The target is a DUF4397 domain-containing protein from Pedobacter.

Target sequence: MVTLKVTINGGIAPLPVKIYVDNLASTNDFRFTRDESFEEPLNLQPGKYSIMVGGKNPENGNTDVSLTGEFIDGPEPQSSFNRSTPVFSVLFFIEV

Starting nanobody, numbered sequentially along the chain: EVQLVESGGGLVQAGGSLRLSCVASGITISNHLLAWYRQPPGNERDWVATIYGEKKIYADSVKGRFTVSRDNAKNTLYLQMNSLEPEDTATYYCWDRAERIWGQGTLVTVSS

The predicted pose of the binder on its target:
């Protein structure tokens, strides 16, 4: 079980947060968006993945992003991020 | 010893182009997952682009403007940056997932 948590602090995000889940060994990828903070279990088949979270912060806001669960390897480069730039993109590499 | 060394940064006008290189030594990178990250002044390091095999993945903020590529014969990762904007100003780092190492970084400054 792998869980992605995104917490948007300091207001309402001006655009939906985008999440790209890419299976590195295949074209079996999926995309979704969320308009607000969320915690999402990801049902991943065994494999190597990249998980990107991109968004825009509310004015003077920040966003926490974390990936938790059972991994064979990763998350890399780290399991959590905080971003206060107006536009951000973070990426996790995992093997499950 | 294993190293990644970035080069190609500099000062460029908005709308201009730069090509960054990341030369690997002590390893062969041909089957490695490689990425470019950038750290804007006073901010944390953000993901820019990834290459793994034939798969290339980009942050939305650079899609259509930046191209990641690899020359296996030269053991070198590239980032072609076109239509540069002041918001692209950052120190750019390459990263090798298999070795879990970063380069030293190369500074890109985009002036308006």
């Amino acid at each position: 079980m792998v869980t992605l948590k995104v917490t948007i602090n300091g207001g309402i995000a001006p655009l939906p947060v985008k999440i790209y889940v890419d299976n590195l060994a295949s074209t079996n990828d999926f995309r979704f968006t969320r308009d607000e903070s969320f915690e999402e279990p990801l049902n991943l088949q065994p494999g190597k993945y990249s998980i990107m979270v991109g968004g825009k912060n509310p004015e003077n806001g920040n966003t926490d992003v974390s990936l938790t669960g059972e991994f064979i390897d990763g998350p890399e480069p780290q399991s959590s991020f905080n971003r206060s730039t107006p536009v951000f993109s973070v990426l996790f590499f995992i093997e499950v | 010893e294993v190293q990644l060394v970035e080069s190609g940064g500099g000062l460029v006008q908005a709308g201009g182009s730069l090509r960054l290189s990341c030369v690997a030594s002590g390893i062969t990178i041909s089957n490695h997952l490689l990425a470019w990250y950038r750290q804007p002044p006073g901010n944390e390091r953000d993901w820019v682009a990834t290459i793994y095999g034939e798969k290339k993945i980009y942050a939305d903020s650079v899609k259509g403007r930046f191209t990641v590529s690899r020359d296996n014969a030269k053991n070198t990762l590239y980032l072609q940056m076109n239509s540069l904007e002041p918001e692209d100003t950052a120190t750019y780092y390459c990263w090798d997932r298999a070795e879990r190492i970063w380069g030293q970084g190369t500074l890109v400054t985009v002036s308006s």

All structures and binding effects here are computed predictions, not measurements.

## Mutant 1: L33P

Problem: Would L33P, in the binder's CDR1, help or hurt the predicted interaction with the target?

Solution: Hurt. Binder L33 rests against target F93, whereas the mutant cannot be placed reliably on the target. Proline may remove that hydrophobic contact or distort the backbone. The starting design remains the incumbent, the best so far.

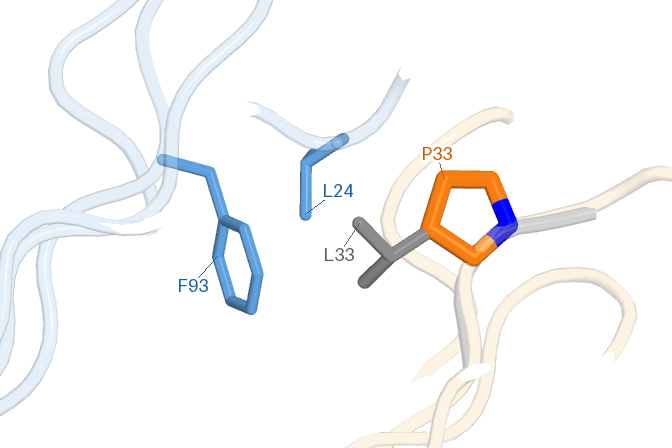
L33P overlaid on the incumbent's pose near target L24 and F93, with the old side chain gray, the new one orange and target residues blue. Here and below, any dashes link polar atoms that lie close in one sampled model; the text follows the consensus of the predictions, so the two can differ.

## Mutant 2: K55Y+I57V

Problem: Does K55Y+I57V, in CDR2, do anything to predicted binding at all?

Solution: Yes, it weakens it. Binder K55 forms a salt bridge with target D29 and hydrogen bonds to the backbone of target N23 and S26. Both mutated residues also touch target D22 in the incumbent. The mutant has no dependable pose, and neither mutation can be blamed alone.

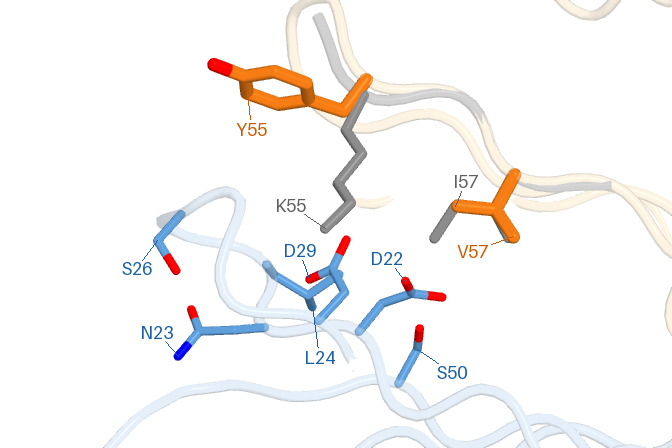
K55Y+I57V overlaid on the incumbent's pose near target D22, N23, S26 and D29.

## Mutant 3: K55N

Problem: Is K55N expected to favour binding or disfavour it?

Solution: Disfavour it. No reliable pose emerges. Asparagine can donate hydrogen bonds, but being short and neutral it probably cannot replace lysine between target D29 and the nearby loop backbone.

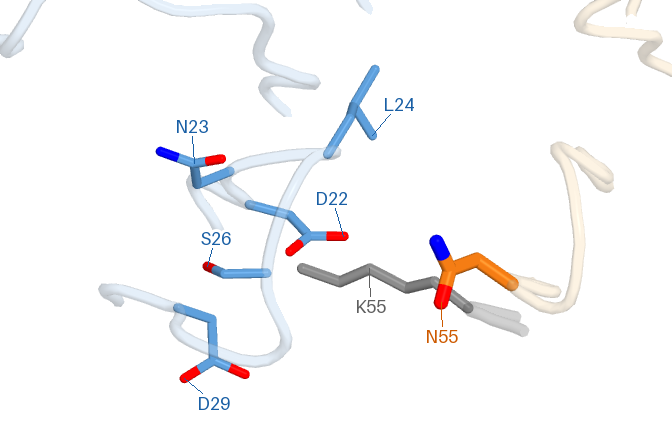
K55N with target D22, N23, S26 and D29.

## Mutant 4: T50A+R97L

Problem: Does T50A+R97L, spanning CDR2 and CDR3, push predicted affinity up or down?

Solution: Up. Binder A50 touches target F93, as threonine does. Binder position 97 trades a salt bridge with target D73 and contact with F93 for packing against E76. Elsewhere, binder N43 leaves target T85, and binder W47 and D60 each lose a hydrogen bond. These contacts do not explain the gain. Both mutations enter the incumbent.

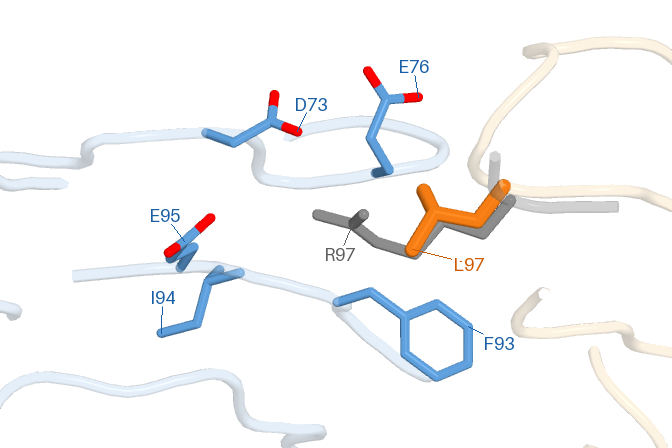
R97L with target D73, E76 and F93.

## Mutant 5: A50T+K55R

Problem: Is the computed effect of A50T+K55R on affinity enhancing, neutral or detrimental?

Solution: Neutral. Binder T50 only grazes target F93, which alanine packs against. Binder R55 gives up lysine's packing and backbone hydrogen bonds but pairs with target D22 as well as D29, which may compensate. The incumbent stays.

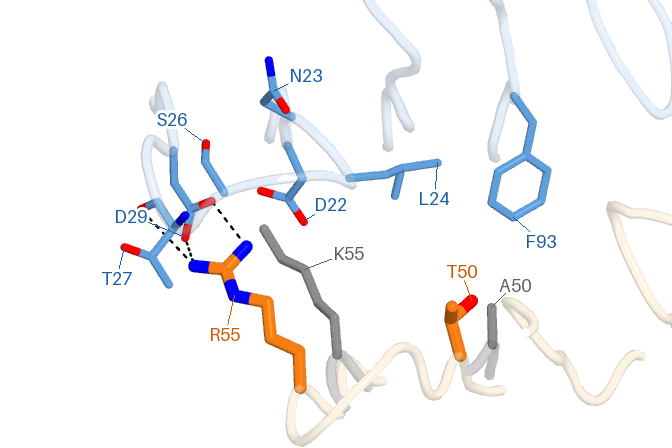
A50T+K55R with target D22, D29 and F93.

## Mutant 6: G53R

Problem: Would G53R, in CDR2, help or hurt the modelled interaction?

Solution: Neither, really. Binder G53 has no lasting contact with the target, and arginine merely brushes target A25. The position seems too peripheral to matter, and glycine stays.

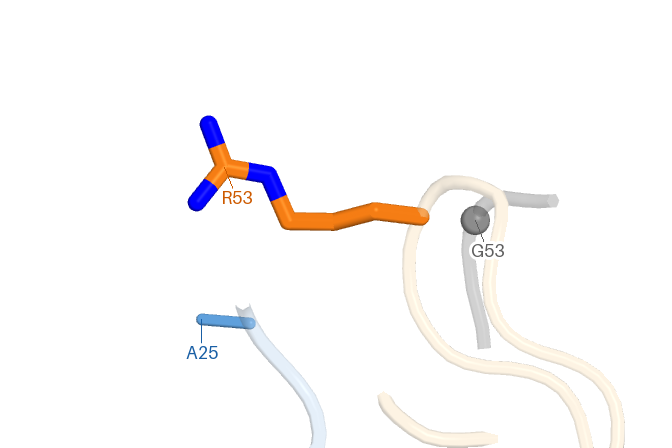
G53R with target A25.

## Mutant 7: K55R

Problem: Does K55R alone do anything to predicted binding?

Solution: Not really, it's neutral. Arginine keeps the salt bridge to target D29 and the hydrogen bonds to the N23 and S26 backbone. It loses target L24, and binder A50 loses target F93. A long, positive hydrogen-bond donor appears to be what counts here. The incumbent keeps lysine.

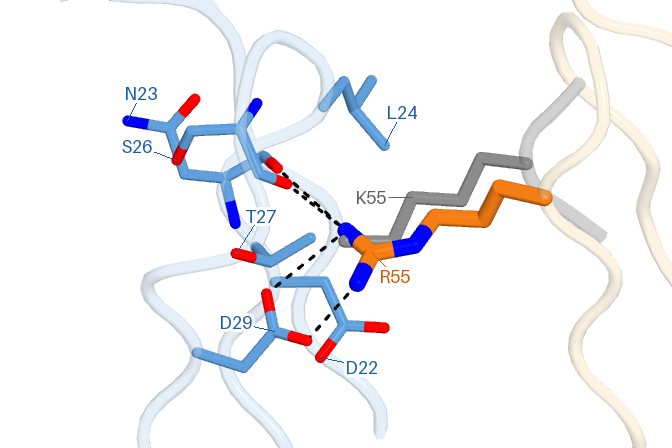
K55R with target D22, N23, S26 and D29.

## Mutant 8: L97R

Problem: Does the reversion L97R favour predicted binding or disfavour it?

Solution: Disfavours it. Like leucine, arginine lies against target E76, and it regains target F93 and the D73 salt bridge, while binder N43 returns to target T85. The added contacts do not explain the decline, though stripping water from a charge can be costly. L97 stays, and this comparison suggests that R97L contributes to mutant 4's gain.

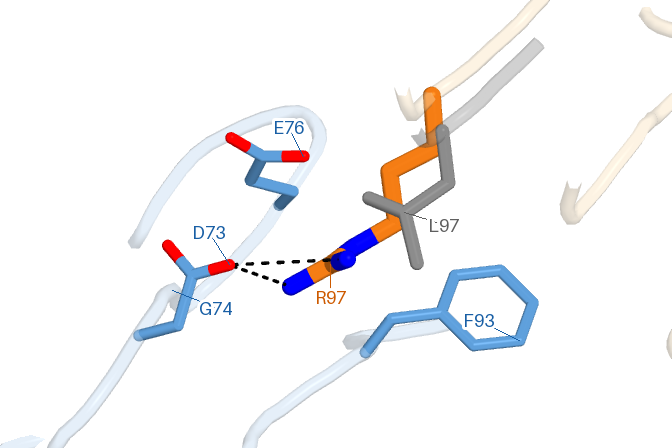
L97R with target D73, E76 and F93.

## Mutant 9: K55W+R100Q

Problem: In your view, does K55W+R100Q push computed affinity up or down?

Solution: Down, by a lot. The mutations remove binder K55's salt bridge to target D29 and those from binder R100, in CDR3, to target D73 and E76. No trustworthy pose remains. Losing positive charge at two acidic patches is a plausible cause, but the two effects cannot be separated.

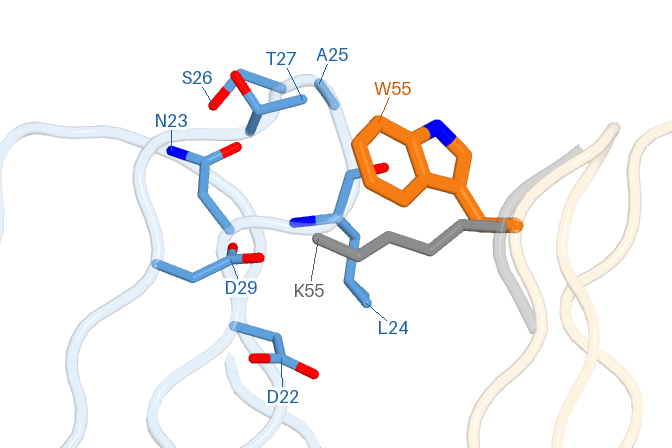
K55W overlaid on the incumbent's pose near target D22, N23, S26 and D29.

## Mutant 10: K55H+I57V

Problem: How would you classify the predicted effect of K55H+I57V on affinity: enhancing, neutral or detrimental?

Solution: Detrimental. Binder H55 retains only the packing against target L24, losing the salt bridge and hydrogen bonds. Binder position 57 makes marginal contact either way, and binder N43 regains target T85. Losing lysine is the likelier cause, although neither mutation is isolated. The incumbent stays.

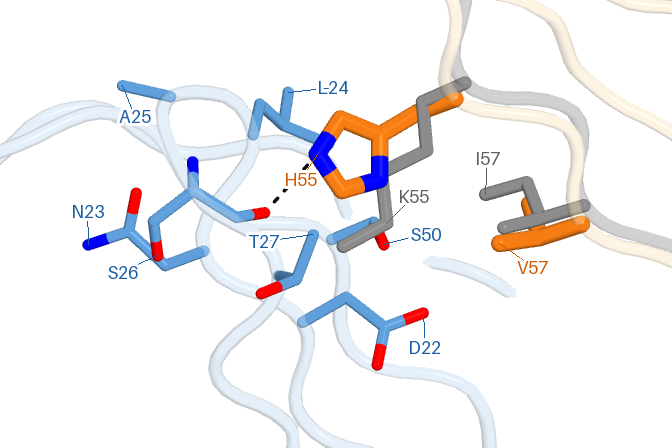
K55H+I57V with target D22, N23, L24 and S26.

## Mutant 11: L33F+L97R

Problem: Would L33F+L97R help or hurt the predicted interaction?

Solution: Help. Binder L33 reaches only target F93, while F33 spreads across target L24, S50, L91 and F93. Binder R97 adds salt bridges to target D73 and E76 and contact with F93. The framework gains hydrogen bonds to the backbone of target S89, while binder A50 and W95 lose target F93.

Since L97R alone fares worse, the credit goes to L33F, at least alongside R97. Its ring probably fills this largely hydrophobic patch better. Both mutations enter the incumbent.

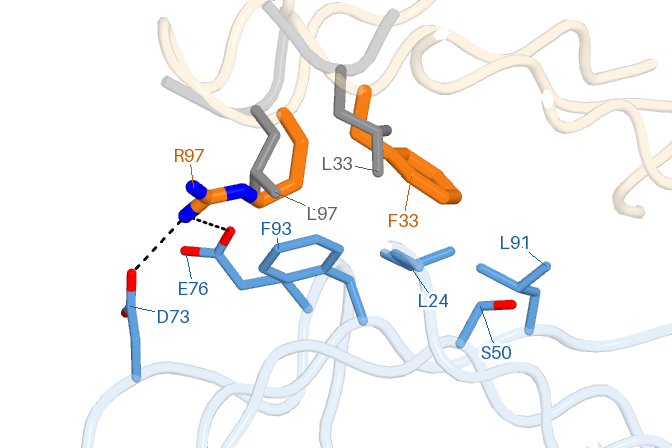
L33F+L97R with target L24, S50, D73, E76, L91 and F93.

## Mutant 12: I57R

Problem: Does I57R, in CDR2, do anything to modelled binding?

Solution: Yes, it strengthens it. Isoleucine only lies against target D22. Arginine keeps that contact, reaches target M52 and forms salt bridges with D22 and D29. Matching this acidic patch apparently outweighs some lost packing by binder K55 and a lost hydrogen bond from binder D60 to target Y20. I57R joins the incumbent.

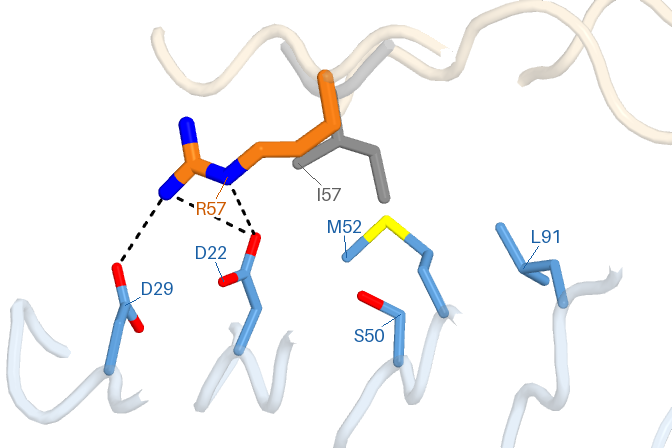
I57R with target D22, D29 and M52.

## Mutant 13: F33T

Problem: Is F33T predicted to favour binding or disfavour it?

Solution: Disfavour it, strongly. Threonine keeps target F93 but loses L24, S50 and L91. Among other shifts, binder W47 loses its backbone pairing with target S89. A small polar side chain seems unable to cover the patch, and F33 stays.

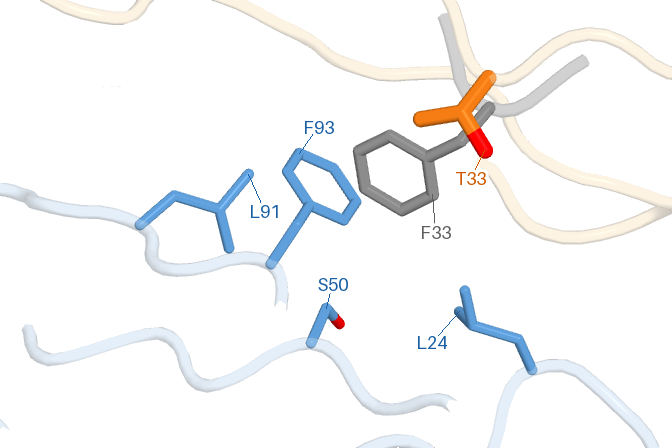
F33T with target L24, S50, L91 and F93.

## Mutant 14: G53R

Problem: On the present incumbent, does G53R push expected affinity up or down?

Solution: Neither direction, it seems. Neither glycine nor arginine holds a contact with the target, so the extra charge apparently has no partner. The incumbent is unchanged.

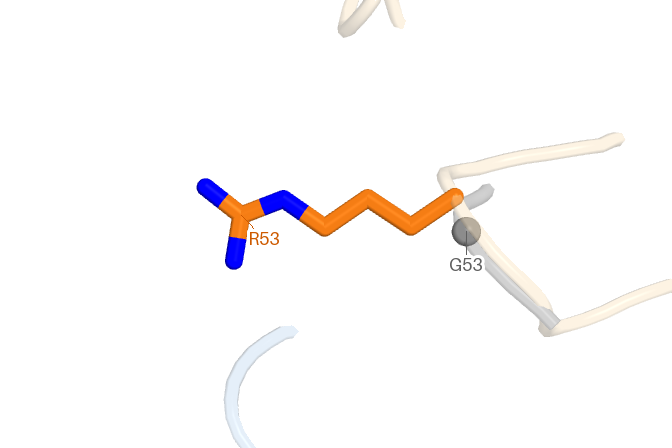
G53R, with no target residue close enough to draw.

## Mutant 15: A50R

Problem: Is the predicted effect of A50R on affinity enhancing, neutral or detrimental?

Solution: Enhancing. Binder A50 scarcely reaches target L91. Arginine packs against it, hydrogen-bonds to target S50 and forms a salt bridge with target D22, so both length and charge probably contribute. Binder K55 regains target L24 and binder D60 its hydrogen bond to target Y20, while binder R57 loses its packing against target D22. A50R joins the incumbent.

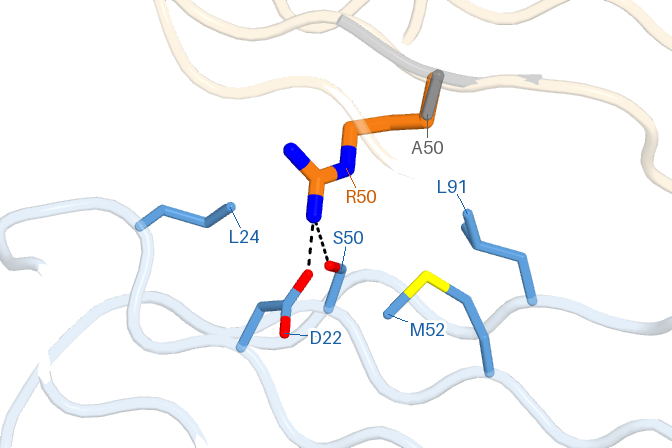
A50R with target D22, S50 and L91.

## Mutant 16: R97Y

Problem: Would R97Y help or hurt the computed interaction?

Solution: Hurt, badly. Tyrosine keeps the packing against target E76 and F93, but the D73 salt bridge becomes a hydrogen bond, and binder R57 loses its bridge to target D29. Charge alone cannot explain this, since neutral leucine beats arginine in an earlier background. The rigid ring may fit poorly. R97 stays.

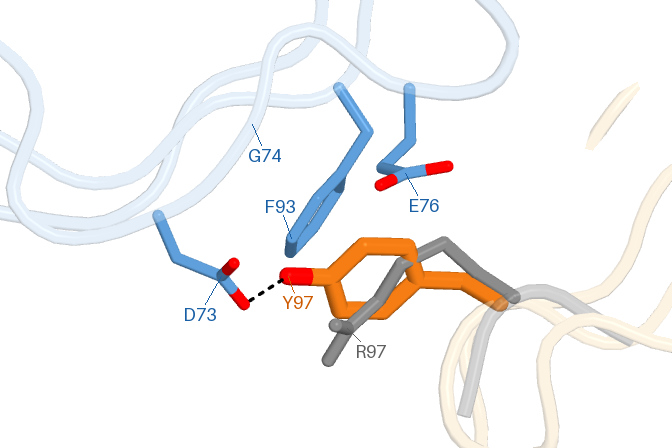
R97Y with target D73, E76 and F93.

## What this target wants

The best design is mutant 15, which differs from the start by L33F+T50R+I57R and is predicted to bind far better.

Final sequence: EVQLVESGGGLVQAGGSLRLSCVASGITISNHFLAWYRQPPGNERDWVARIYGEKKRYADSVKGRFTVSRDNAKNTLYLQMNSLEPEDTATYYCWDRAERIWGQGTLVTVSS

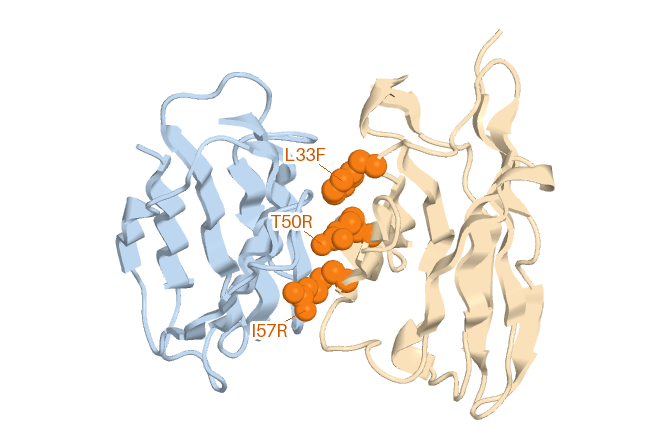
The final complex, with the target pale blue, the binder pale orange and the side chains that differ from the start as orange spheres.

The predictions favour a large hydrophobic side chain at binder position 33, with phenylalanine covering target L24, L91 and F93. They also favour long, positive side chains facing target D22 and D29: arginine at binder positions 50 and 57, and lysine or arginine at 55. Charge without a partner, as at binder position 53, adds nothing evident.

Binder R97 and R100 meet target D73 and E76, although leucine does better at 97 alongside L33 and is untested with F33. The binder's framework also carries the modelled interface, with N43 to W47 running along target R83 to L91 and binder D60 pairing with target K18, but no mutant tests these positions.

The predictions argue against proline or threonine at binder position 33, tyrosine at 97 and uncharged residues at 55, though only asparagine among the latter is tested alone.